User: The target is L-2-amino-thiazoline-4-carboxylic acid hydrolase from Bacillota.

Target sequence: MTKINNNPTITNDEKVLAVRGAIEHRATWMSLMIDEAEKAGQDWESMARKAIKRCGCFHGNGISEKLKDKSDIKEFTELFLSDLVKKLFEMDIVELTEDKLAVEFHYCPLVSAWQKQGESDEKMEILCDIAMDGDRGIGESSDHFEFELGKTIAQGNSVCEVFFHKKK

Starting minibinder: MTKEEKIKLKIIKELLKEALEENSIEFFFFAVDMIDFEVFKNDEEFKELLRKAVDRFEKYIGKDSAFIQVLRRFLN

In silico complex, binder last:
């Protein structure tokens, strides 16, 4: 029935599995709070996007404070994509230049949580885009980098495409 | 604590240490999402690590946020 394929290949690492569990728990609360806000007639999308973007700004500010050169995309990448995070989402860095970071995510724990809840393909695409406001917040908090989202697993693709571009 | 809870607590402690070493709010959030406050309340090493992490990261989140206040109340 679903057009979304989202299957991990790292299945035996206790730390990866435990932290994916935390991400799935967070994603489950996100979707349930959105669902209840929608039923209550609230402006659920605007509220969710603002909250998740603000959280992303916390993350972006933390990275920026540690950067020795605020405009160095290679240093940004080392801080943004820790070894654990790369395993959680099964990321491949497909391009890293002085001006561009391109990453493919081969698995998404958030989509996995929503699939377990039985969310529709249409709703998961919306939820995924809202969750990407975290990365939009990372970009917004920076004077030097800009976030771009490509195709996603939630749209039925084999990967998520995430880009950061050096401004100017 | 059960065997599973002991493993979980070990991972939480590792994540908090890594958060402090790397100044990673992301690892801090991962650790906090896994906390069972009732089960872990008597582990003093965990509470000290958590206190250090809260002290480090509250400037990004805001000392008056509900998130920080809940953690401070637990540590009190």
């Amino acid at each position: 029935m679903t057009k979304i394929n989202n299957n991990p290949t790292i299945t035996n690492d206790e730390k990866v599995l435990a932290v994916r569990g935390a991400i799935e728990h967070r994603a489950t609360w996100m979707s349930l709070m959105i669902d209840e806000a929608e039923k209550a007639g609230q402006d659920w999308e605007s509220m969710a996007r603002k909250a998740i973007k603000r959280c992303g700004c916390f993350h972006g500010n933390g990275i920026s404070e540690k950067l020795k050169d605020k405009s160095d995309i290679k240093e940004f990448t080392e801080l943004f994509l820790s070894d654990l995070v790369k395993k959680l989402f099964e990321m491949d860095i497909v391009e890293l230049t002085e001006d561009k970071l391109a990453v493919e995510f081969h698995y998404c724990p958030l989509v996995s949580a929503w699939q377990k809840q039985g969310e529709s393909d249409e709703k998961m695409e919306i939820l995924c885009d809202i969750a990407m406001d975290g990365d939009r917040g990372i970009g917004e908090s920076s004077d030097h980098f800009e976030f771009e989202l490509g195709k996603t697993i939630a749209q039925g693709n084999s990967v998520c495409e995430v880009f950061f571009h050096k401004k100017k | 604590m059960t065997k599973e809870e002991k493993i979980k607590l070990k991972i939480i402690k590792e994540l908090l240490k890594e958060a402090l070493e790397e100044n990673s709010i992301e690892f801090f959030f991962f650790a906090v999402d896994m906390i069972d406050f009732e089960v872990f309340k008597n582990d003093e090493e965990f509470k000290e690590l958590l206190r250090k992490a809260v002290d480090r990261f509250e400037k990004y989140i805001g000392k008056d946020s509900a998130f920080i206040q809940v953690l401070r109340r637990f540590l009190n």

Model: All structures and mutation effects here are inferred from computer predictions, not measured.

User: Is a binder with isoleucine in place of Glu26 and threonine in place of Phe27 worth pursuing?

Model: No, it is predicted to bind worse. Ile26 gains contact with the target's His59, but Thr27 loses the phenylalanine's hold on the target's Ser82 and Leu84. Losing that ring may outweigh the gain, though the two effects can't be separated. The starting design remains the running best.

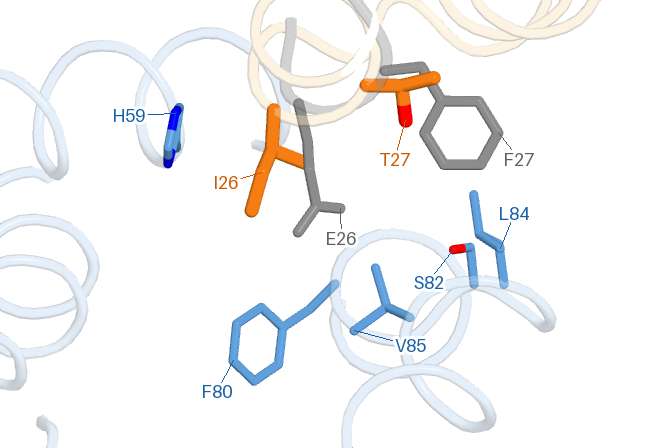
Isoleucine in place of Glu26 and threonine in place of Phe27 near target His59, Ser82 and Leu84, with old side chains gray, new ones orange and target residues blue. Only one of the repeated predictions is pictured each time, with dashes for its possible hydrogen bonds; the description keeps to bonds found in a majority of the models.

User: Is binding lower or higher with asparagine in place of Glu22?

Model: Higher, as modelled. In the binder's first helix, Glu22 only grazes the target's Lys66, while Asn22 brushes both Lys66 and Leu79. A neutral amide may sit more comfortably near leucine, but such light contacts explain little. This becomes the running best.

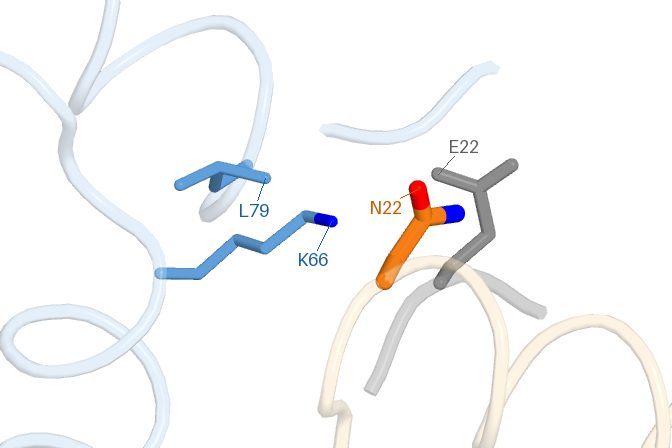
Asparagine in place of Glu22, with target Lys66 and Leu79.

User: Is alanine in place of Val39 predicted to strengthen or weaken binding?

Model: Neither; predicted binding stays about the same. Neither side chain at this third-helix position keeps in contact with the target, so trimming it presumably costs the interface little. Val39 stays.

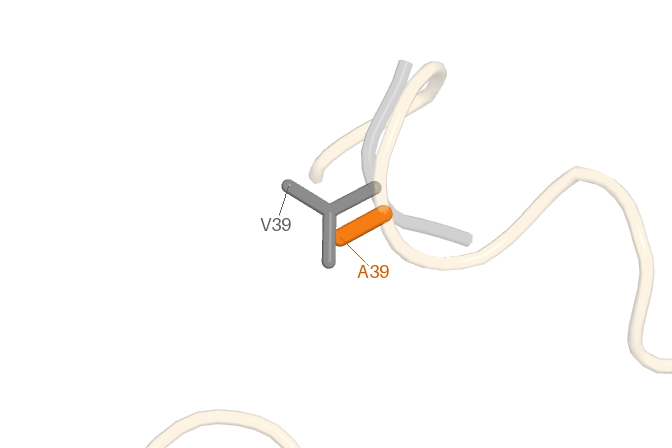
Alanine in place of Val39, with no target residue close enough to draw.

User: Do leucine in place of Phe27 and threonine in place of Val32 favour or disfavour binding?

Model: They disfavour it in the prediction. Phe27, in the second helix, lies against the target's Ser82, Leu84 and Val85, whereas leucine only skims the first two. The binder's Leu15 and Asp33 lose contacts too. Position 32 has no lasting target contact either way, which suggests, without proving, that the missing ring is responsible. Neither mutation is kept.

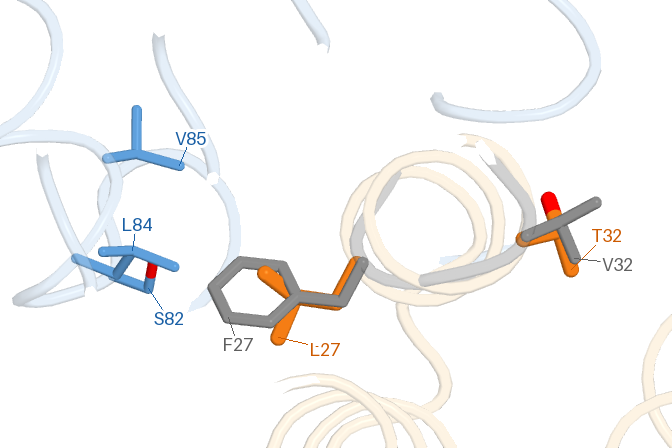
Leucine in place of Phe27 and threonine in place of Val32, with target Ser82, Leu84 and Val85.

User: Is binding enhanced by aspartate in place of Ile11 and asparagine in place of Ile25?

Model: No, predicted binding is greatly diminished. In the running best, Ile11 rests on the target's Lys15, and Ile25 on its Phe58 and His59. The mutant can't be placed reliably, so its contacts are unknown. Polar groups plausibly substitute poorly for this nonpolar packing, and both isoleucines stay.

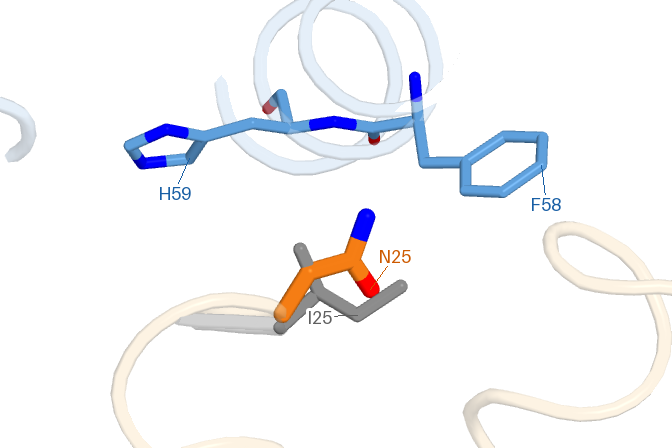
Asparagine in place of Ile25, laid onto the earlier design's pose beside target Phe58 and His59.

User: Is the mutant with tyrosine in place of both Glu18 and Ile25 worth pursuing?

Model: No, it is expected to bind worse. Tyr18, like the glutamate, makes only glancing contacts around the target's Ser82. Tyr25 keeps the target's Phe58 and His59 and reaches Cys55, but the binder's Phe29 loses that same cysteine. The larger ring may be crowding its neighbour. Both mutations are dropped.

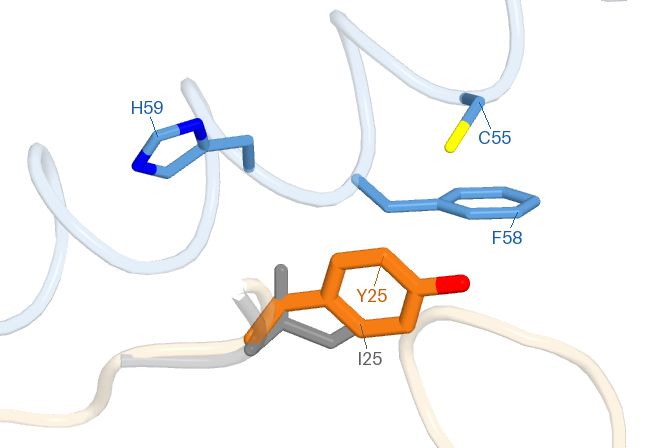
Tyrosine in place of Ile25, with target Cys55, Phe58 and His59.

User: Is binding lower or higher with methionine in place of Leu15?

Model: Lower, by prediction. Leu15, in the first helix, sits against the target's Val19, while methionine meets the target's Leu84 instead. The longer, more flexible chain seems to trade a snug contact for a less useful one. Leu15 stays.

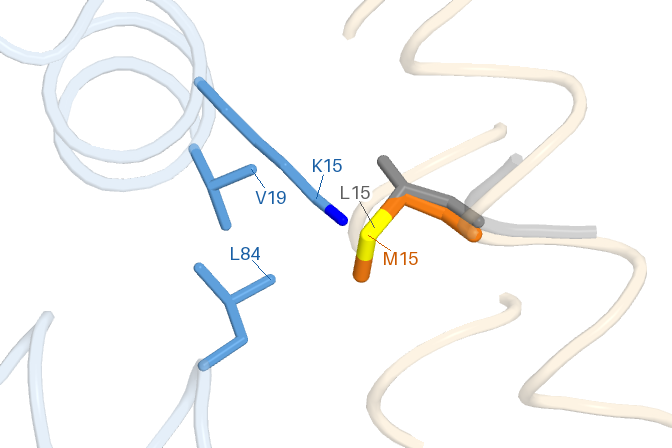
Methionine in place of Leu15, with target Lys15, Val19 and Leu84.

User: Are leucine in place of Asp33 and phenylalanine in place of Tyr60 predicted to strengthen or weaken binding?

Model: They are predicted to weaken it sharply. Asp33 hydrogen-bonds to the target's His25; leucine keeps the contact with the target's Ala22 and meets Arg26, but cannot make that bond. In the fourth helix, Phe60 stays against the target's Asn61 and Gly62, but leaves Phe58 and lacks the hydroxyl for bonding to Glu65. Either lost hydrogen bond could matter, and neither mutation is kept.

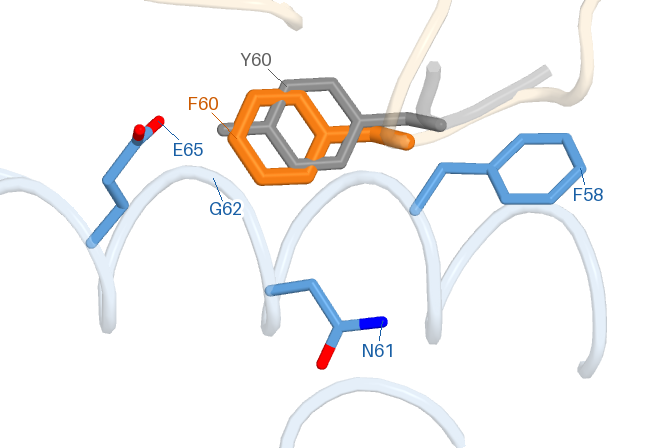
Phenylalanine in place of Tyr60, with target Phe58, Asn61, Gly62 and Glu65.

User: Comment on whether arginine in place of Phe30 and glutamate in place of Tyr60 favour or disfavour binding.

Model: They strongly disfavour predicted binding. Phe30 normally nestles among the target's Val19, Ile23 and Leu88, while Tyr60 covers its Phe58, Asn61 and Gly62. No dependable arrangement emerges for the mutant. It would probably put one charge in a greasy patch and another beside the target's like-charged Glu65. The running best stands.

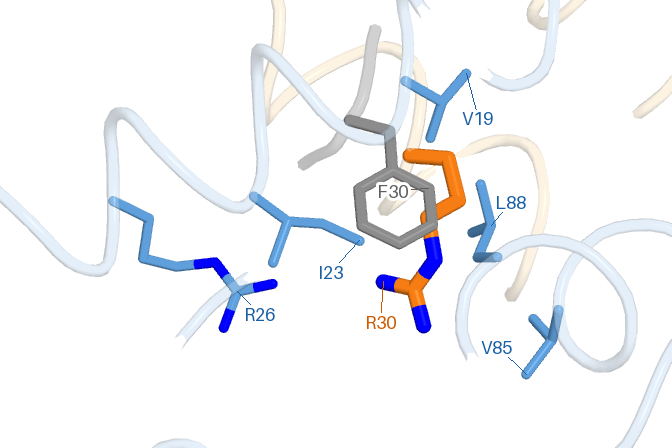
Arginine in place of Phe30, with target Val19, Ile23, Arg26, Val85 and Leu88.

User: Is binding enhanced by asparagine in place of Glu26 and tryptophan in place of Phe27?

Model: No, computed binding is much diminished. Asn26 loosens the glutamate's contact with the target's His59. Trp27 keeps the target's Leu84 and Val85 but exchanges Ser82 for Leu88, which the binder's Phe30 now loses. The bulkier ring may displace Phe30, although either mutation could contribute. Both are dropped.

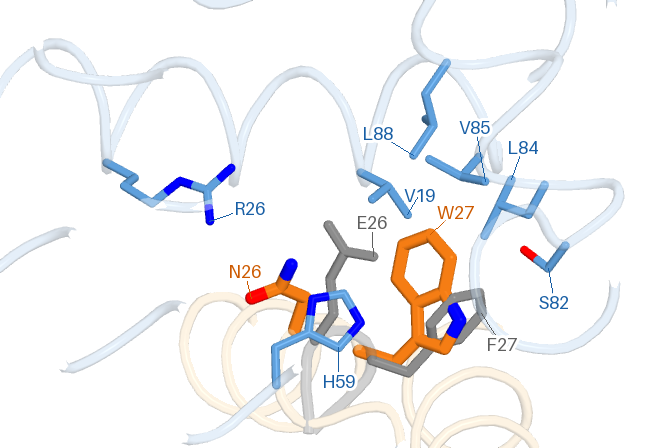
Asparagine in place of Glu26 and tryptophan in place of Phe27, with target His59, Ser82, Leu84, Val85 and Leu88.

User: Is the mutant with glutamate in place of Lys17 worth pursuing?

Model: Yes, it is predicted to bind better. Neither residue at this first-helix position holds a contact with the target, so contacts don't explain the gain. The charge reversal might act at a distance or on the helix itself. Glu17 joins Asn22 in the running best.

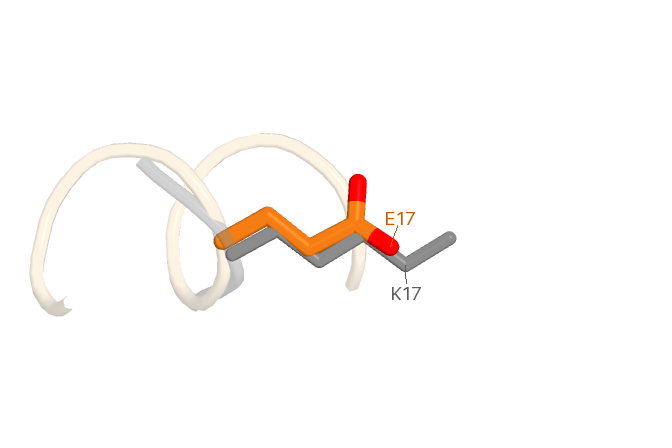
Glutamate in place of Lys17, with no target residue near enough to show.

User: Is binding lower or higher with glutamine in place of Asn23?

Model: Far lower, as modelled. From a binder loop, Asn23 hydrogen-bonds to the backbone of the target's Gly62 and leans on Lys66. Glutamine keeps only Lys66, and the binder's Phe27, Asp33 and Tyr60 also lose contacts. The extra methylene probably misplaces the amide, and a new salt bridge from binder Glu18 to target Lys15 doesn't compensate. Asn23 stays.

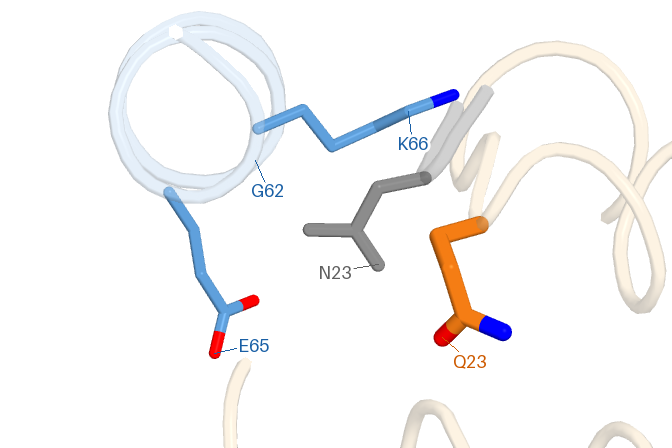
Glutamine in place of Asn23, with target Gly62, Glu65 and Lys66.

User: Are tryptophan in place of Phe30 and leucine in place of Met34 predicted to strengthen or weaken binding?

Model: They are predicted to strengthen it. Trp30 retains the target's Val19, Ile23 and Leu88 and adds Ala22 and Val85. Leu34 settles against the target's Ala18, which methionine only brushes. Fuller coverage of this nonpolar surface is the likely reason, though neither mutation can take sole credit. Both enter the running best.

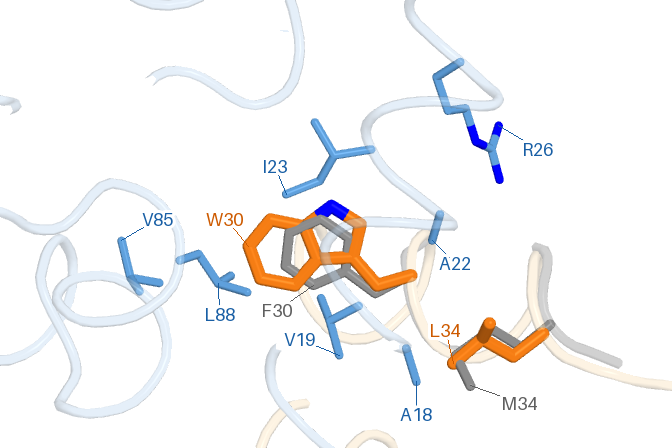
Tryptophan in place of Phe30 and leucine in place of Met34, with target Ala18, Val19, Ala22, Ile23, Val85 and Leu88.

User: Does threonine in place of Ile7 favour or disfavour binding?

Model: It does neither in the prediction. Ile7 rests against the target's Glu14, which threonine scarcely reaches, so that contact appears to contribute little. The running best keeps Ile7.

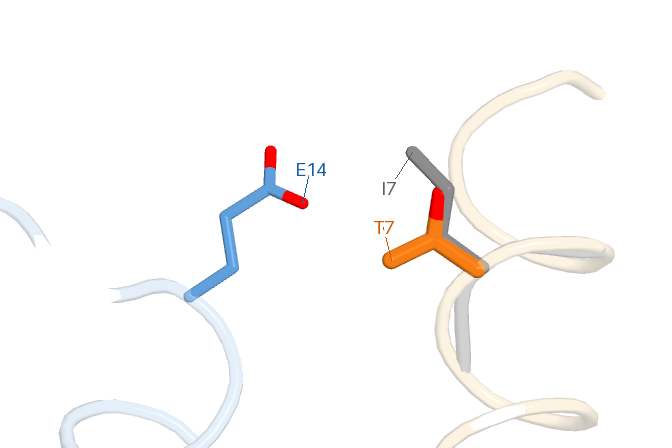
Threonine in place of Ile7, with target Glu14.

User: Is binding enhanced by valine in place of Trp30?

Model: No, predicted binding falls steeply. Valine still meets the target's Val19 and Ala22 but loses Ile23, Val85 and Leu88, apparently being too short to span the patch. Trp30 stays.

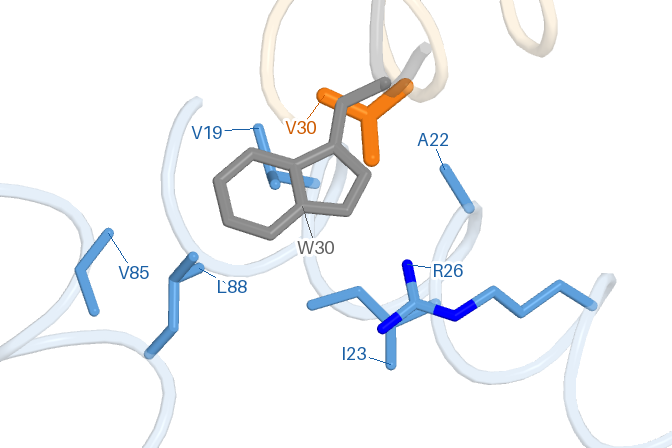
Valine in place of Trp30, with target Val19, Ala22, Ile23, Val85 and Leu88.

User: Which design comes out best overall?

Model: The one carrying Glu17, Asn22, Trp30 and Leu34, which is predicted to bind far better than the start, with a confidently modelled interface.

Its sequence: MTKEEKIKLKIIKELLEEALENNSIEFFFWAVDLIDFEVFKNDEEFKELLRKAVDRFEKYIGKDSAFIQVLRRFLN

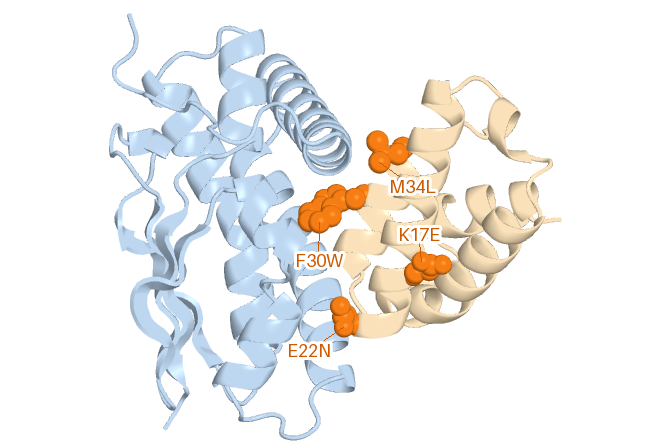
The whole final complex, with the target pale blue, the binder pale orange and side chains that differ from the start as orange spheres.

User: What does this target want from a binder?

Model: The predictions favour a nonpolar face centred on the binder's second helix. It has a large aromatic at 30 spanning the target's Val19, Ile23, Val85 and Leu88, paired with leucine at 34 against Ala18. Phenylalanine at 27 suits the target's Leu84 and Val85, isoleucine at 25 its Phe58 and His59, and leucine at 15 its Val19.

Around that face, they favour keeping the hydrogen bonds from the binder's Asn23, Asp33 and Tyr60 to the target's Gly62 backbone, His25 and Glu65, respectively. Binder Glu17 and Asn22 help for less clear reasons, while positions 7 and 39 tolerate the smaller residues tried.

The evidence for positions 25, 27, 33, 34 and 60 comes only from paired mutations. With that caution, the predictions argue against putting polar or charged groups on the nonpolar face, shrinking position 30, resizing 27, enlarging 25, lengthening 23 or stripping the hydrogen-bonding groups from 33 and 60.